# Reshaping a nanobody against a hemerythrin-like protein

The target was a bacterial hemerythrin-like domain-containing protein. Its binding site combined helices rich in charged and polar residues with neighboring loops, one bearing a cluster of aromatic side chains.

Target sequence: MDRVTGQAMNRGNHGMGLNSDRRERHLHDQEVFHTLLRDHDRIQREVTNLPNGIRATTTSDDPEIVKLLHDHVPAMHHRLEENFGLRFWDPAFVEIFANRDKVHMEVTLLPNGVLVEETSDDPNVVLLIQAHGEMINGFVKEGFAAAERQGVLPANYKRVSTRA

Starting nanobody: QVQLQESGGGLVQPGGSLRLSCAASGRISRSDLMSWFRQAPGKEREFVATASYGDRIKFYADSVQGRFTVSRDNAKNTVYLQMNSLKPEDTAVYYCAIERWDGYRPRETYWGQGTQVTVSS

The predicted pose of the binder on its target:
């Protein structure tokens, strides 16, 4: 039995606005992310640093985890494109979203996971992209323990955001 | 175990303003969402506003967009709802809620007891 997030509200709640829809997307994305963090030991990840970014493959032998990766990774890509932020208590996420127009991301779904190439023409943003890749390695390796820590901005990275 | 206490309700004329507060006690996770809901007499409880940790990700019901602002003071473990340009249809009991998902249990919602807001001439 599939959970129908938001469909019952849409059918019985005419006039729901875009903001209500975004809240439901956020709740769903959070549930998927937390499930991946819980099951982190069933996920494999390989990252190659490129001169202008990273190439990362995230996979699992568990078909249920693969379904979650196919949901989560494209959702995060779309959130970056539309400036629909998350984890803004973490300065690294604030910087990623502040630089979103300079981040080029290609997501390829694999039968057993996802392939992501994240690149930038801005050398400052490349530092951030590579640091973010290491942070995701931490999530895969340690799960919630890593996810509850703030990311560390690279020493040579020049901040562009102003924290409110 | 989380306890929530709302305050700041009252009687106000149309066009007026009120600021609601909700103090949380107990452990608050960075992944917790703090929300405001309201329930008018004879109606179902409805979503009003939600703030994520860090006070940058906010959601509003269409009926309050542009008039209400949700914010958080993490040092005080408190969420606020600034209500401007109040209308009689904003009359309701306003409830604070924490929505939590820790990965090991089903999502939980913790509710406050509510505070009355009345908008009347």
């Amino acid at each position: 039995m599939d959970r129908v997030t938001g469909q019952a509200m849409n059918r019985g709640n005419h006039g729901m606005g875009l903001n209500s829809d975004r809240r439901e997307r956020h709740l769903h994305d959070q549930e998927v992310f937390h499930t991946l963090l819980r099951d982190h030991d069933r996920i494999q990840r390989e990252v190659t640093n490129l001169p202008n970014g990273i190439r990362a493959t995230t996979t699992s032998d568990d078909p249920e985890i693969v379904k979650l990766l196919h949901d989560h990774v494209p959702a995060m890509h779309h959130r970056l494109e539309e400036n629909f932020g998350l984890r803004f208590w973490d300065p690294a996420f604030v910087e990623i979203f502040a630089n979103r127009d300079k981040v080029h991301m290609e997501v390829t779904l694999l039968p057993n996971g996802v392939l992501v190439e994240e690149t930038s023409d801005d050398p400052n943003v490349v530092l951030l992209i590579q640091a973010h890749g290491e942070m995701i390695n931490g999530f895969v390796k340690e799960g919630f323990a890593a996810a509850e820590r703030q990311g560390v901005l690279p020493a040579n990275y020049k901040r562009v955001s102003t924290r409110a | 175990q989380v306890q929530l206490q709302e305050s700041g309700g009252g009687l106000v004329q149309p066009g007026g303003s009120l600021r609601l507060s909700c103090a949380a006690s107990g452990r608050i996770s960075r992944s917790d969402l703090m929300s405001w809901f309201r329930q008018a007499p004879g109606k179902e409880r409805e979503f009003v506003a939600t703030a994520s940790y860090g006070d940058r990700i906010k959601f509003y019901a269409d009926s309050v967009q542009g008039r209400f602002t949700v914010s958080r003071d993490n040092a005080k473990n408190t969420v606020y709802l600034q209500m401007n340009s109040l209308k009689p249809e904003d009359t309701a009991v306003y409830y604070c809620a924490i929505e939590r998902w820790d990965g090991y249990r089903p999502r939980e919602t913790y509710w406050g007891q509510g505070t009355q807001v009345t908008v009347s001439s």

All structures and shifts in binding were computed, and none was checked by experiment. Numbering runs sequentially along each chain rather than following an antibody scheme.

Initially, binder Phe59, in the CDR2 loop, lay against target Arg22, Arg23, His26 and Phe84. In CDR3, Glu99 formed a salt bridge with target Arg23, while Trp101 rested on target Glu31 and His34. Each step modified the parent, meaning the best design so far.

## 1. Leu33Met, Arg56Phe, Arg107Leu and Glu108Tyr

Together, Leu33Met, Arg56Phe, Arg107Leu and Glu108Tyr had essentially no effect on predicted binding. Binder position 56 shed a positive charge near target Arg163 and moved from target Phe88 to Trp89. Binder positions 33 and 107 lost target Leu27, position 108 still had no steady partner, and CDR3 lost backbone hydrogen bonds to target His34 and Arg38. Gains and losses may have cancelled, and the parent stayed.

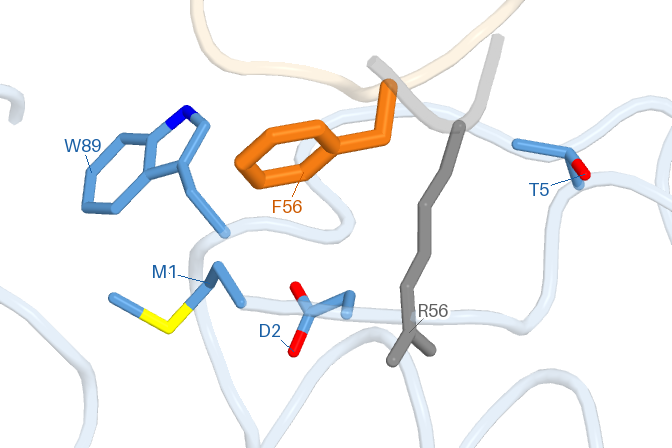
Arg56Phe near target Trp89, with the old binder laid onto the new pose, the old side chain gray, the new one orange and target residues blue. In every panel, a dashed line is a polar contact in that particular model; the text goes by what most predictions agree on, which may be fewer bonds.

## 2. Ser35Leu, Thr50Ile, Phe59Met and Glu99Asp

Relative to the parent, Ser35Leu, Thr50Ile, Phe59Met and Glu99Asp greatly lowered predicted affinity. The original residues surrounded target Arg23: Ser35 grazed it, Thr50 hydrogen-bonded to it, Phe59 pressed against it and Glu99 paired with its charge. Disturbing that arrangement plausibly hurt, but the variant could not be placed reliably and was discarded.

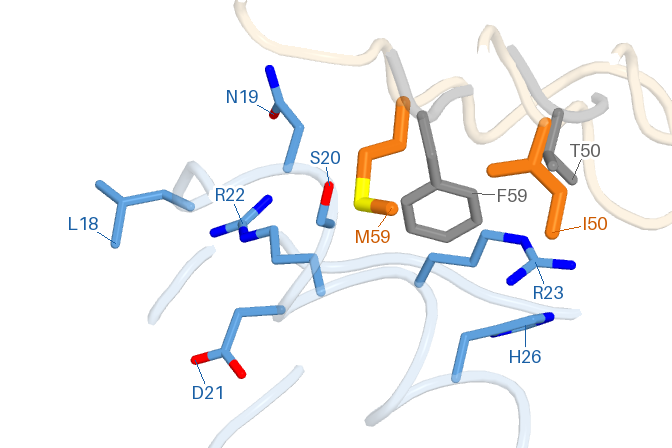
Phe59Met and Thr50Ile, laid onto the parent's pose near target Arg22, Arg23 and His26.

## 3. Phe59Met and Arg107Met

With Phe59Met and Arg107Met, binding was expected to be far poorer. No dependable complex emerged, and the parent was kept. Flexible methionine may have replaced the broad ring of binder Phe59 poorly, although binder Arg107, which had touched target Leu27, changed too.

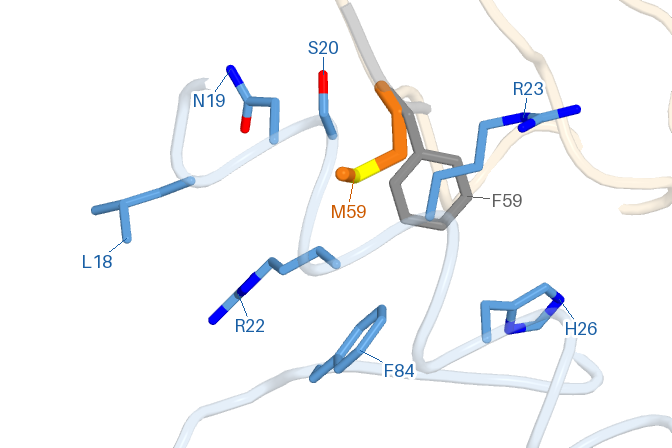
Phe59Met, laid onto the parent's pose beside target Arg22, Arg23, His26 and Phe84.

## 4. Ser35Glu and Phe59Ser

For Ser35Glu with Phe59Ser, the computed verdict was severe impairment. The binding geometry was uncertain, and the pair was dropped. Serine is probably too small to cover the target surface from Arg22 to Phe84 as the ring had, though Phe59 was never changed alone.

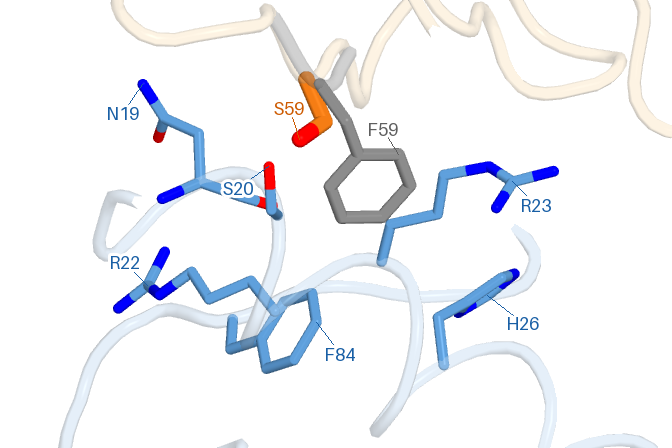
Phe59Ser, laid onto the parent's pose near target Arg23, His26 and Phe84.

## 5. Arg30Gln

Introducing Arg30Gln into CDR1 increased predicted affinity. Neutral glutamine kept the contact with target Trp89 but gave up arginine's hydrogen bond to the backbone of target Glu148. Elsewhere, binder Asp55 gained a hydrogen bond to the backbone of target Phe88, while some packing disappeared, including binder Tyr53 against target Trp89. The benefit may therefore have been indirect. This design became the parent.

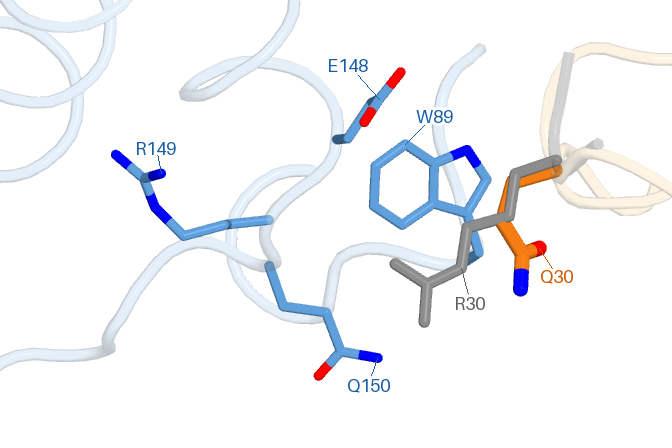
Arg30Gln beside target Trp89 and Glu148.

## 6. Thr50Ser and Arg56Pro

The modelled effect of Thr50Ser with Arg56Pro was favorable. Binder position 56 moved from target Ala164 to Phe88, and binder Asp55 settled against target Trp89. Ser50 only brushed target Arg23, losing threonine's hydrogen bond. Proline's nonpolar ring suits an aromatic neighbor and may have steadied CDR2, but neither change was made alone. Both were carried forward.

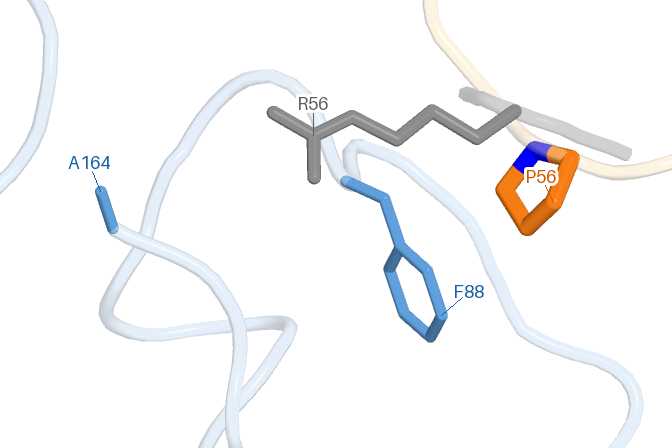
Arg56Pro with target Phe88 and Ala164.

## 7. Ser50Thr and Asp55Gly

Ser50Thr with Asp55Gly greatly weakened predicted binding. Threonine restored the hydrogen bond to target Arg23. However, Asp55 had lain against target Leu86 and Trp89 and hydrogen-bonded to the backbone of target Arg87 and Phe88, whereas glycine merely skimmed Phe88. In this setting, that loss apparently went uncompensated. The parent stayed.

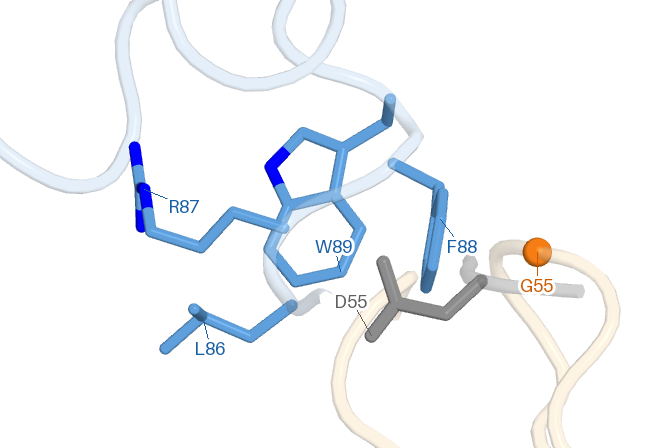
Asp55Gly beside the target loop from Leu86 to Trp89.

## 8. Ser29Phe and Gly54Val

Against the parent, Ser29Phe and Gly54Val sharply lowered computed affinity. Binder Ser29 had lacked a lasting partner, while Gly54 had shared a backbone hydrogen bond with target Trp89. Valine allows fewer backbone shapes and may have disrupted that bond, but there was no trustworthy structure to inspect. Neither change was kept.

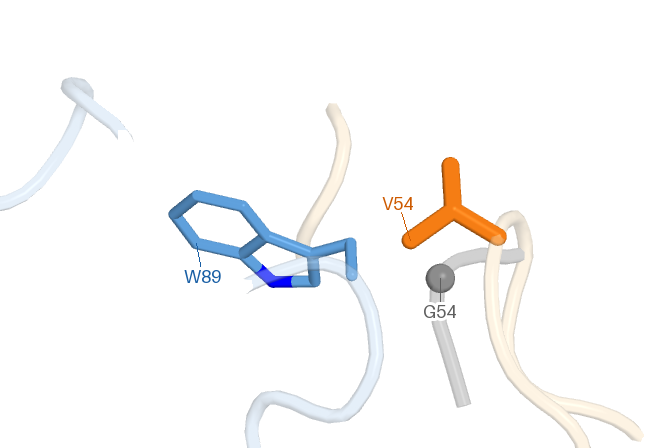
Gly54Val next to target Trp89.

## 9. Leu33Glu

With Leu33Glu, binding was predicted to be much poorer. This CDR1 leucine had rested against target Leu27, so glutamate probably put a charge where a nonpolar contact was preferred. The variant had no convincing placement and was set aside.

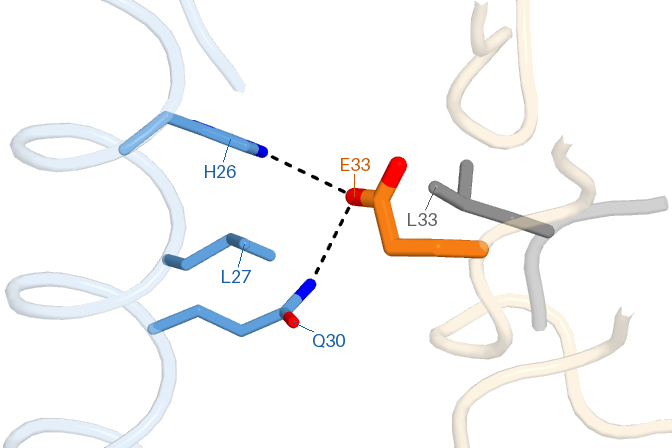
Leu33Glu near target His26, Leu27 and Gln30.

## 10. Ser31Arg and Arg107Pro

For Ser31Arg and Arg107Pro, the prediction was a large impairment. The backbone of binder Ser31 had hydrogen-bonded to target Gln30, and Arg107 had met target Leu27. Added bulk in CDR1 or a constrained CDR3 could have been responsible; no reliable complex was available to distinguish them. The parent remained.

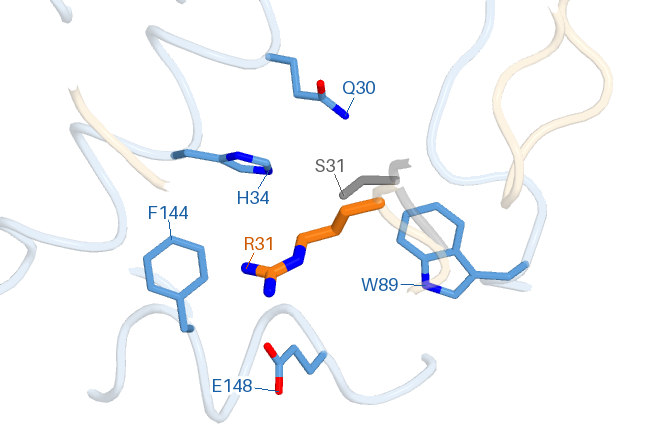
Ser31Arg among target Gln30, His34 and Trp89.

## 11. Gly54Glu and Arg107Tyr

Introducing Gly54Glu and Arg107Tyr greatly decreased expected affinity. The changes put the backbone bond to target Trp89 and the contact with target Leu27 at risk, but the new arrangement was too uncertain to interpret. Both were dropped.

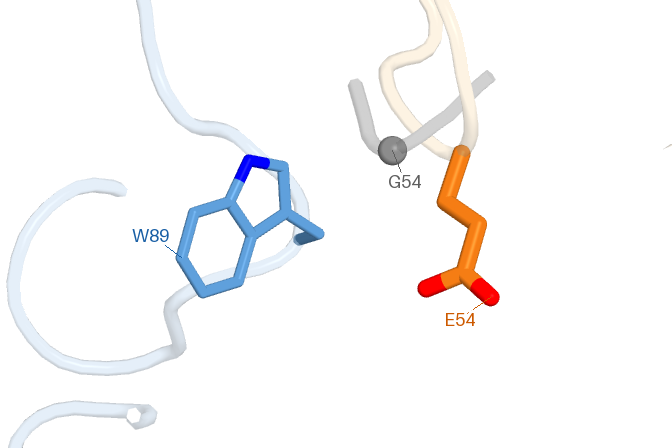
Gly54Glu beside target Trp89.

## 12. Gly54Val

The computed effect of Gly54Val alone was strongly detrimental. Valine traded the backbone hydrogen bond with target Trp89 for packing against that residue. The binder shifted, separating its Asp55 from target Trp89 and its Ile57 from target Phe84. With these neighbors, valine seemed to cost more than it supplied, and the parent stayed.

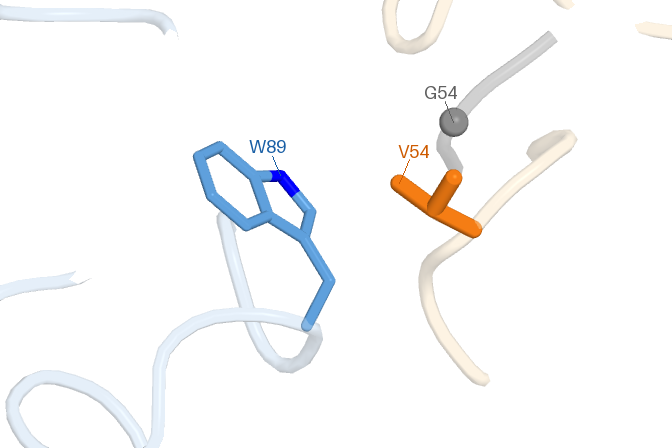
Gly54Val with target Trp89.

## 13. Gly54Val, Ile57Gln, Glu99Trp and Gly103Ile

Gly54Val, Ile57Gln, Glu99Trp and Gly103Ile together severely weakened modelled binding. Tryptophan could not preserve the salt bridge to target Arg23, and glutamine made the partner of target Phe84 polar. Both glycines had made backbone hydrogen bonds, to target Trp89 and Arg38 respectively. Without a credible complex, the cause remained open, and nothing was retained.

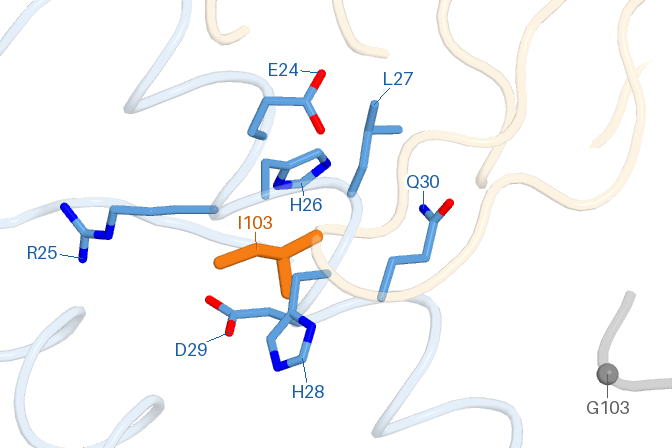
Gly103Ile, laid onto the parent's pose, with target residues Glu24 through Gln30.

## 14. Gly54Val, Asp55Gly, Lys58Arg and Arg107Leu

Compared with the parent, Gly54Val, Asp55Gly, Lys58Arg and Arg107Leu raised predicted affinity. The binder shifted, and positions 54 and 55 surrendered their hydrogen bonds as Val54 came to lie against target Phe88 and Trp89. Binder position 58, previously unengaged, formed backbone-to-backbone hydrogen bonds with target Met16 and Leu18, and binder Phe59 also reached Leu18. Leu107 left target Leu27 and only grazed target Glu31.

Gly54Val had fared badly alone, as had Asp55Gly with Ser50Thr, so context mattered. Perhaps the adjacent glycine gave valine the freedom to fit. All four changes entered the new parent.

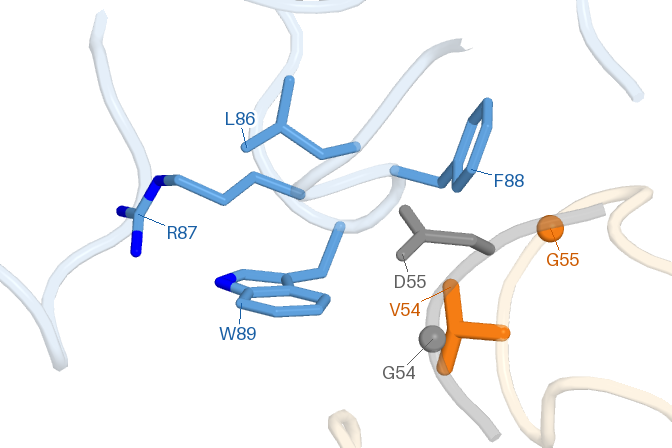
Asp55Gly and Gly54Val beside target Leu86, Arg87, Phe88 and Trp89.

## 15. Ile57Leu and Arg58Asn

With Ile57Leu and Arg58Asn, binding was expected to be better. Leucine, branching farther from the backbone, kept target Phe88 and added target His26 and Phe84, suggesting a closer fit. Asn58 retained the backbone pairing with target Leu18, though not Met16. Binder Ser31 and Leu33 regained target Gln30 and Leu27 respectively, while binder Trp101 lost a hydrogen bond to target Glu31. Both changes were kept.

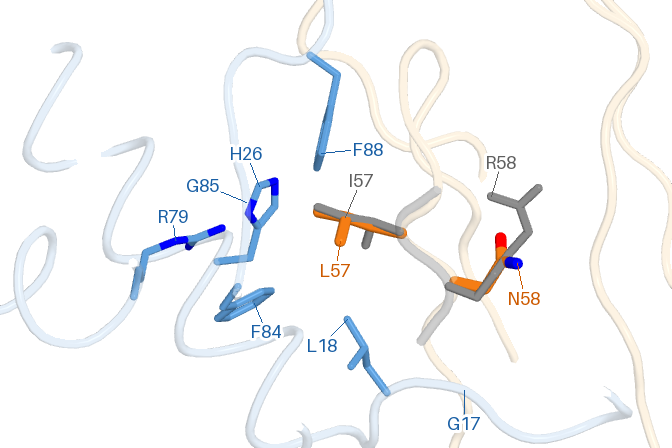
Ile57Leu and Arg58Asn with target Leu18, His26, Phe84 and Phe88.

## What this target wants from a binder

Step 15 gave the best design, predicted to bind far better than the start. It carried Arg30Gln, Thr50Ser, Gly54Val, Asp55Gly, Arg56Pro, Ile57Leu, Lys58Asn and Arg107Leu.

Final nanobody: QVQLQESGGGLVQPGGSLRLSCAASGRISQSDLMSWFRQAPGKEREFVASASYVGPLNFYADSVQGRFTVSRDNAKNTVYLQMNSLKPEDTAVYYCAIERWDGYRPLETYWGQGTQVTVSS

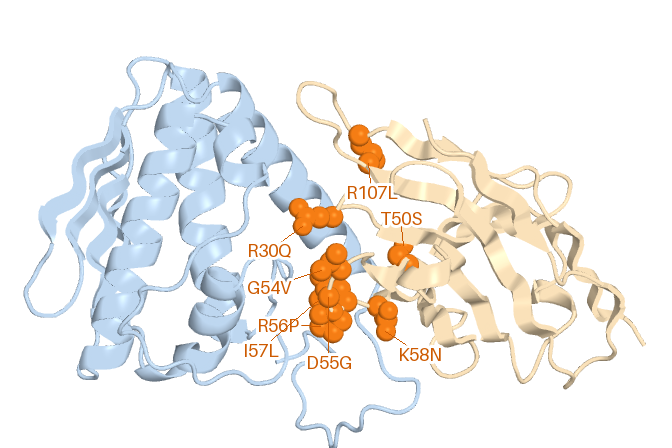
The final complex, with the target pale blue, the binder pale orange and side chains that differ from the start as orange spheres.

The predictions favored compact nonpolar side chains at binder positions 54, 56 and 57 against the target's Phe84, Phe88 and Trp89, with glutamine preferred over arginine at binder position 30. Binder Asn58 and Tyr60 paired through their backbones with the target stretch around Leu18. On the helical surface, the favored designs kept aromatic Phe59 and acidic Glu99 at target Arg23, hydrophobic Leu33 near target Leu27, and the rings of Trp101 and Tyr104, which were never varied.

The predictions argued against a negative charge at binder position 33 and, less directly, against replacing Phe59 or Glu99. Giving up the hydrogen bonds at binder positions 54 and 55 was favored only within a combined change that brought new packing and backbone pairing.